Target, a PD-(D/E)XK endonuclease-like domain-containing protein: MSIRHNCESSGCYIKKQTPDWGFLDNSFSGKIKISDMDGMVEANGHLLILEWKREGVAISDGQRIMFEKITTNSRITVYVIFGDPEYSIPKHIKIYKDGVIVNDKECAAENLKNYCTYWEKSVRELITDN

Starting antibody Fv, VH and VL: VH: QVQLVQSGAEVVKPGASVKVSCKASGYTFILSFIHWVRQAPGQGLEWIGSIEAVDGNTNYAQKFQGRATLTVDTSISTAYMELSRLRSDDTAVYYCTRTRFLSYLLMDVWGKGTTVTVSS VL: DIVMTQTPLSLSVTPGQPASISCKSSQSLLRGEGQSTLSWYLQKPGQSPQSLIYKASNRASGVPDRFSGSGSGTDFTLKISRVEAEDVGVYYCGQATNLLRTFGSGTKVEIK

Predicted complex (target, then binder):
Amino acid sequence: MSIRHNCESSGCYIKKQTPDWGFLDNSFSGKIKISDMDGMVEANGHLLILEWKREGVAISDGQRIMFEKITTNSRITVYVIFGDPEYSIPKHIKIYKDGVIVNDKECAAENLKNYCTYWEKSVRELITDN
Amino acid sequence: QVQLVQSGAEVVKPGASVKVSCKASGYTFILSFIHWVRQAPGQGLEWIGSIEAVDGNTNYAQKFQGRATLTVDTSISTAYMELSRLRSDDTAVYYCTRTRFLSYLLMDVWGKGTTVTVSS
Amino acid sequence: DIVMTQTPLSLSVTPGQPASISCKSSQSLLRGEGQSTLSWYLQKPGQSPQSLIYKASNRASGVPDRFSGSGSGTDFTLKISRVEAEDVGVYYCGQATNLLRTFGSGTKVEIK
């Protein structure tokens, strides 16, 4: 499904659609601030977080530590998708689960769709092999 | 019950290739990774590589890059390991083992092993 | 590659006594906050390996509580509080910190 809007650029669209959370900057200790989340899906009490990166943009040390922490001993999986988020063109994926990267590979849109389908199947089939 | 059933022993000559199979049963094969681990006589465990069953994505130990080929046939829930240009020091027991996507750090089921003997 | 070094290479234990096996990695296995991606395996004579411990200290299903794992980062220990005859075999540590896996050289445990 494509996004339809009267903006001439994606920056215009994003500014009109996202709240300014700056008023909460002092609510957390240290340098903790509210971040945007690109996408999320819940199934069977599990959470899939979808994070876009443009090609060539590395995962920052802060994000890496966060992805490792939130996937450790948890029901959270993170897909970091590298490509062109404006036109929904994935090129590469890194998947975090259990505090580690479990996939790091080329990924086209059809591959990403399949990974999402299999993630849902996995979390619904959690009943152990018995 | 969850099982990984491996093909039988092989005796092969140096320079040849061998292909070992690992048939999965009792669970949803495409939701798992299959790892291959070998053990030469009197030696420790050596990881060869892994394959993700859903799309055939592979990772290999550097030592085996270019000689080992991992594949899957999801229609029969079977993983394969092919090792080419065999040498006498490739004589070993070859194990398959699985990790599940949601329990990636745990190799929870092992095959019984396939003995490959490379003799001149 | 992350190199895993086990000590001792062999261990002879009187039944009912404790045993301790060390594993040291060439790089930190720590991920997230407080999790180390280290596993312990036992290969009994004539059998396939089996998992004992994962995430440094979590027992795999069906593993008796006399087995415990500890350590973090680069230094890890497997302890058997009271060694029994069925604990004989070769113990391996292994890491899964990146897409590649490596094992230690093994520690053979025997009964005196």

Numbering is sequential along each chain. Antibody residues are marked VH or VL, and unmarked residues belong to the target. All structures are computed, and every gain, loss or neutral effect is likewise an estimate rather than a measurement.

The site spans a helical face (N111 to V123), a strand (V100 to K105), the loop at D98 and a patch around E68 and T72. Initially, VH CDR-H1 and CDR-H2 lie against Y115, Y118 and K105, CDR-H3 reaches D98, V102 and D129, and VL covers the E68 patch and part of the strand.

For L to N at VH position 105, in CDR-H3, the model expects binding to fall. The leucine packs against D98, whereas the shorter, polar asparagine only grazes it, and VH F101 also loses its packing. A nonpolar side chain may help seat this loop.

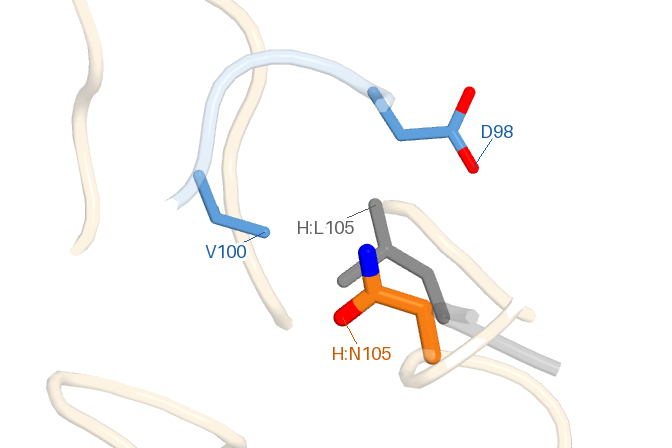
L to N at VH position 105 beside D98 and V100, with the old side chain gray, the new one orange and target residues blue. In every panel, a dashed line is a polar contact in that particular model; the description keeps to bonds found in a majority of the models.

The next candidate pairs I to P at VH position 30 with V to L at VH position 54, a predicted gain for binding. The CDR-H1 proline rests on Y118, as the isoleucine does. In CDR-H2, valine meets only Y118, while leucine also reaches N114 and Y115. Fuller coverage of the helix plausibly helps, although neither mutation is tested alone. Both enter the running best.

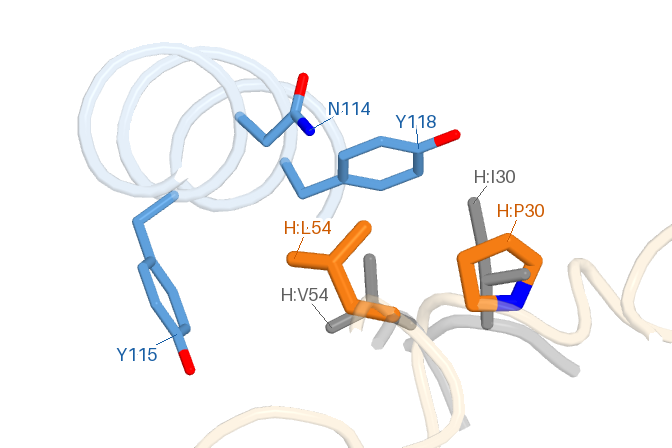
I to P at VH position 30 and V to L at VH position 54, with N114, Y115 and Y118.

With N to K at VH position 57 and L to E at VL position 99, computed affinity drops far below the running best. The CDR-H2 asparagine hydrogen-bonds to N103 and leans on K105, and the CDR-L3 leucine packs against V102. The mutant cannot be placed reliably on the target. Lysine near K105 and a carboxylate against a valine are both plausible liabilities.

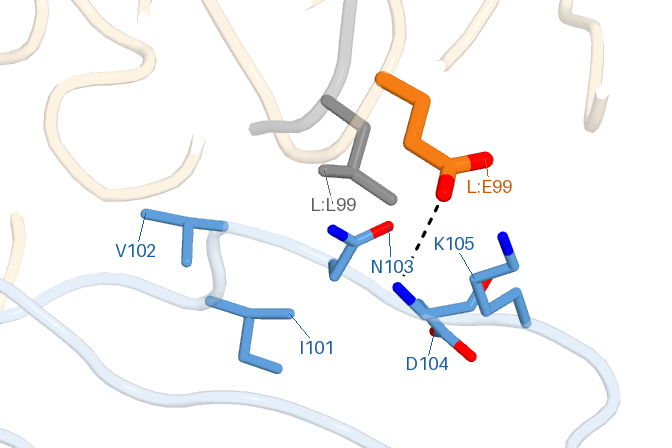
L to E at VL position 99, with target residues I101 to K105.

G to K at VL position 32, placed in the running best, shifts predicted binding very unfavorably. This CDR-L1 glycine sits lightly against E68, K69, T72 and G99, while the lysine finds no stable partner. The loop may need glycine's small size or backbone freedom to approach the target.

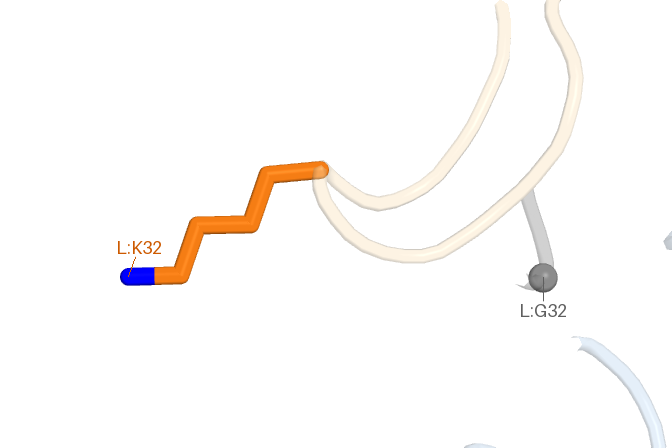
G to K at VL position 32, with the old binder overlaid on the new pose and no target residue near enough to draw.

Binding is expected to weaken with L to F at VH position 31 plus Y to V at VH position 104. In CDR-H1, phenylalanine covers the same Y118, K121 and S122 as leucine. In CDR-H3, valine keeps the tyrosine's contact with V102 and adds packing and a backbone hydrogen bond to D98. VL R31 and VL K55 lose some packing, but the contacts offer no clear explanation.

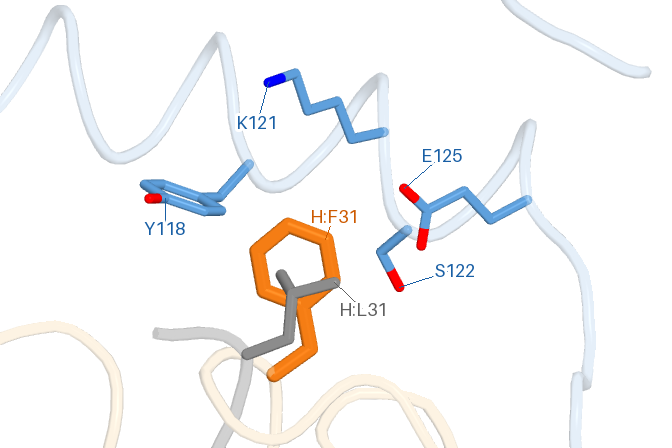
L to F at VH position 31, with Y118, K121, S122 and E125.

L to P at VH position 54 with G to E at VL position 32 is a large computed loss for binding. Proline gives up the leucine's reach to N114 and Y115, keeping only Y118. The pose shifts, and the glutamate leaves the glycine's patch to pack against A58 and form a salt bridge with K94. Either mutation could be responsible, though the result fits a preference for glycine in this loop.

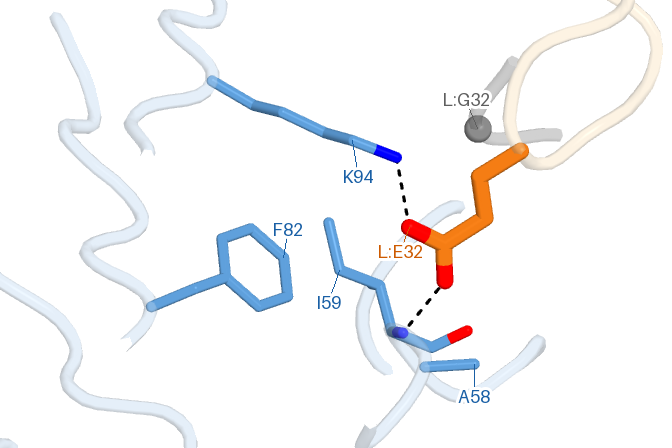
G to E at VL position 32, with A58, I59, F82 and K94 and the old binder overlaid on the new pose.

In silico, affinity declines relative to the running best for D to Y at VH position 55 combined with L to Y at VH position 102. In CDR-H2, the aspartate's salt bridge to K105 and hydrogen bond to Y115 give way to packing on N111, N114 and Y115 and a hydrogen bond to N114. In CDR-H3, tyrosine meets K97 instead of the leucine's hydrophobic partners, I95 and V102. Lost charge pairing or lost nonpolar packing could account for the decline.

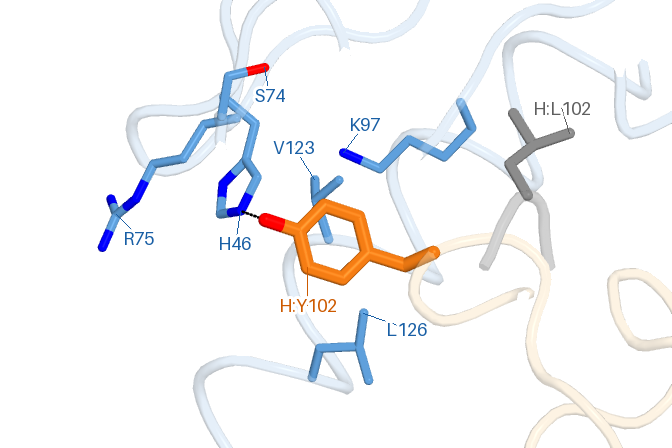
L to Y at VH position 102, with K97, V123 and L126 among the nearby residues and the old binder overlaid on the new pose.

Introducing E to F at VH position 52 and Y to I at VH position 104 moves modelled binding sharply downward. Isoleucine preserves the contact with V102. Phenylalanine packs against N103 and Y115 but cannot hydrogen-bond to them as the CDR-H2 glutamate does, and VH D55 loses its salt bridge to K105. Disruption of this polar network is a likely cause, though it is not isolated.

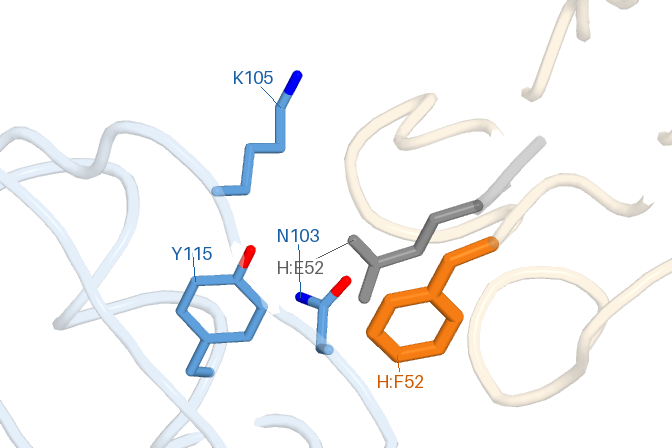
E to F at VH position 52, with N103, K105 and Y115.

For Q to S at VL position 35, the model expects binding to hold. The CDR-L1 glutamine packs against T72, while serine only brushes T72 and D98, suggesting that this packing contributes little. The glutamine stays.

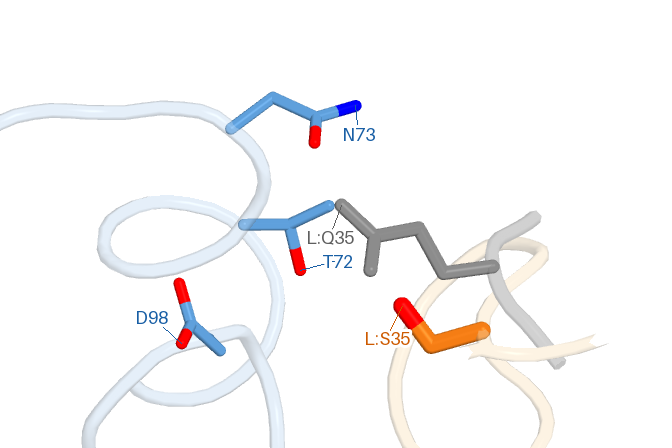
Q to S at VL position 35, with T72, N73 and D98.

D to E at VH position 55 is a predicted gain for binding. The longer side chain gives up the K105 salt bridge and the Y115 hydrogen bond, instead hydrogen-bonding to N111 and N114 and packing on N111 and Y115. An extra methylene apparently brings the carboxylate within reach of the helix's amides, and VH F33 now packs against V102 and N103. The mutation joins the running best.

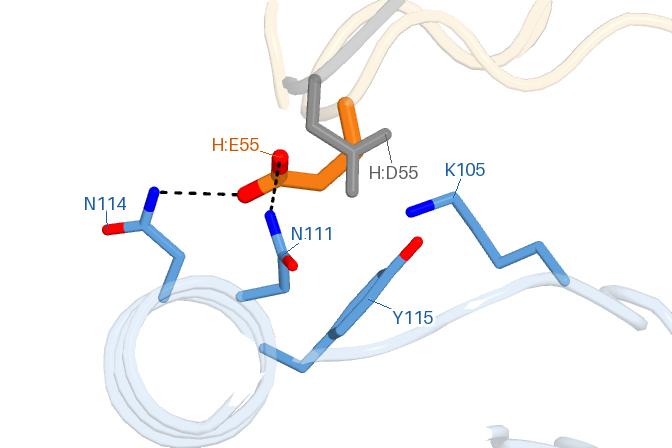
D to E at VH position 55, with K105, N111, N114 and Y115.

With F to L at VH position 33, computed affinity falls below the running best. The CDR-H1 ring lies against V102 and N103, whereas leucine keeps no lasting contact, probably because it is too short to reach the strand.

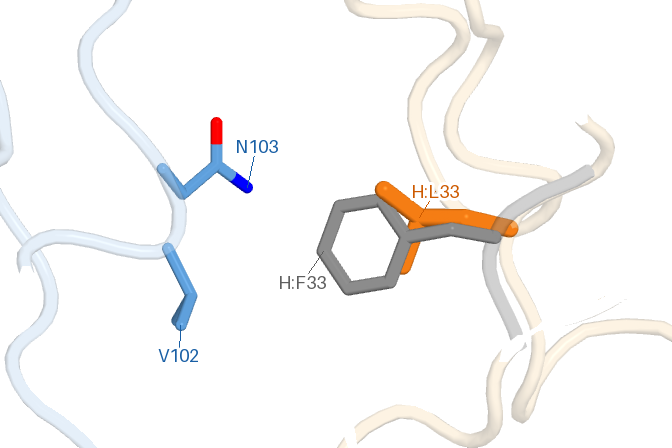
F to L at VH position 33, with V102 and N103.

Q to S at VL position 35, placed in the updated running best, leaves predicted binding about where it is. Here the glutamine both packs on T72 and hydrogen-bonds to the D98 backbone, while serine merely grazes T72. Even the hydrogen bond seems dispensable, and the mutation is not kept.

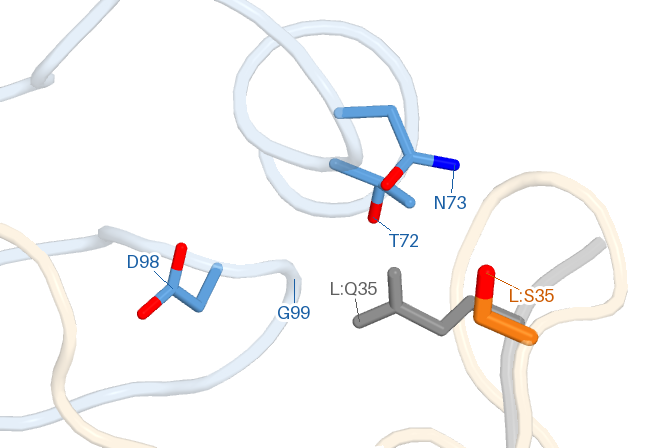
Q to S at VL position 35, with T72, N73, D98 and G99.

For F to Y at VH position 33, binding is expected to stay level. Tyrosine retains the packing against V102 and N103 and adds a hydrogen bond to N103, which may only repay the cost of removing water from its hydroxyl. Taken with the leucine result, this points to the ring as the useful feature. Phenylalanine is retained.

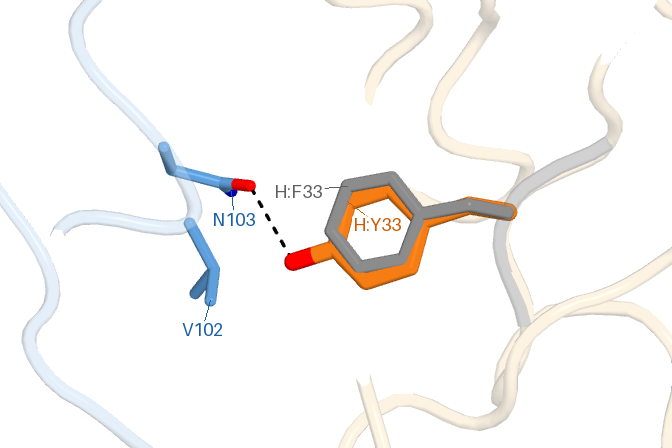
F to Y at VH position 33, with V102 and N103.

E to Y at VH position 55 is a modelled loss for binding. Tyrosine packs against N111, N114 and Y115 and keeps the hydrogen bond to N114, but loses the one to N111. Both candidates with tyrosine here fare worse, suggesting that an acid suits this polar spot better than a bulky ring.

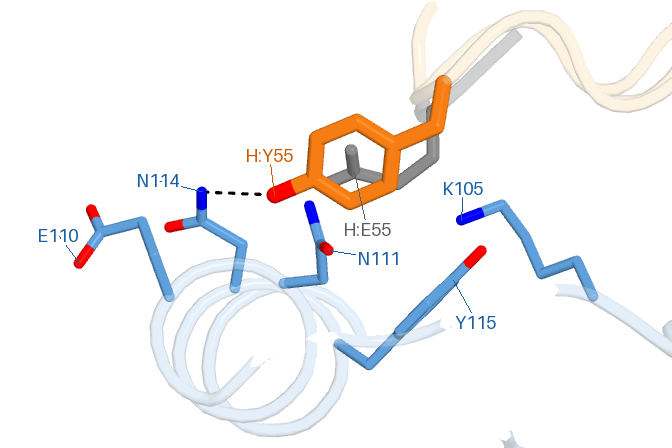
E to Y at VH position 55, with K105, E110, N111, N114 and Y115.

In silico, F to V at VH position 101 improves affinity over the running best. The CDR-H3 phenylalanine packs against T77 and I95, while valine only skims K97 and S122, so direct contacts do not explain the gain. Removing bulk may let the rest settle: VH L54 gains packing on N114, VL L99 gains packing on N103, and VL Q35 hydrogen-bonds to N73 instead of D98. The mutation is kept.

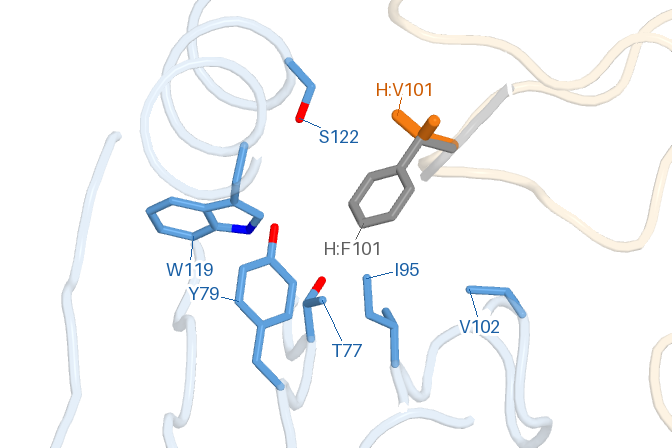
F to V at VH position 101, with T77, Y79, I95, V102, W119 and S122.

The overall best differs from the start only in VH: I to P at position 30, V to L at 54, D to E at 55 and F to V at 101. Its interface is modelled with confidence, and its predicted binding is far better than the start's.

Final sequence: VH: QVQLVQSGAEVVKPGASVKVSCKASGYTFPLSFIHWVRQAPGQGLEWIGSIEALEGNTNYAQKFQGRATLTVDTSISTAYMELSRLRSDDTAVYYCTRTRVLSYLLMDVWGKGTTVTVSS VL: DIVMTQTPLSLSVTPGQPASISCKSSQSLLRGEGQSTLSWYLQKPGQSPQSLIYKASNRASGVPDRFSGSGSGTDFTLKISRVEAEDVGVYYCGQATNLLRTFGSGTKVEIK

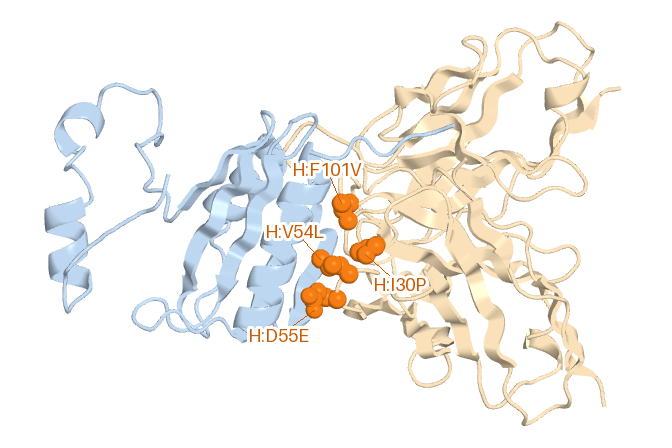
The final complex, with the target pale blue, the binder pale orange and side chains that differ from the start as orange spheres.

Against this target, the predictions favor nonpolar coverage of Y115 and Y118, supplied by VH P30, VH L31 and VH L54, flanked by hydrogen-bonding groups. Glutamate suits VH 55, facing N111 and N114, and, on evidence from paired mutations, VH E52 and VH N57 are worth keeping beside N103. The predictions also favor an aromatic ring at VH 33 over V102, leucine at VH 105 against D98, valine over phenylalanine at VH 101 and glycine at VL 32. VL 35 accepts glutamine or serine. VH R98 and VH R100 pair with D129, but their contribution is untested.

The computed results argue against a charged side chain at VL 32, tyrosine at VH 55, leucine at VH 33 and asparagine at VH 105. More tentatively, they discourage a hydrophobic residue at VH 52 and new charges at VH 57 and VL 99.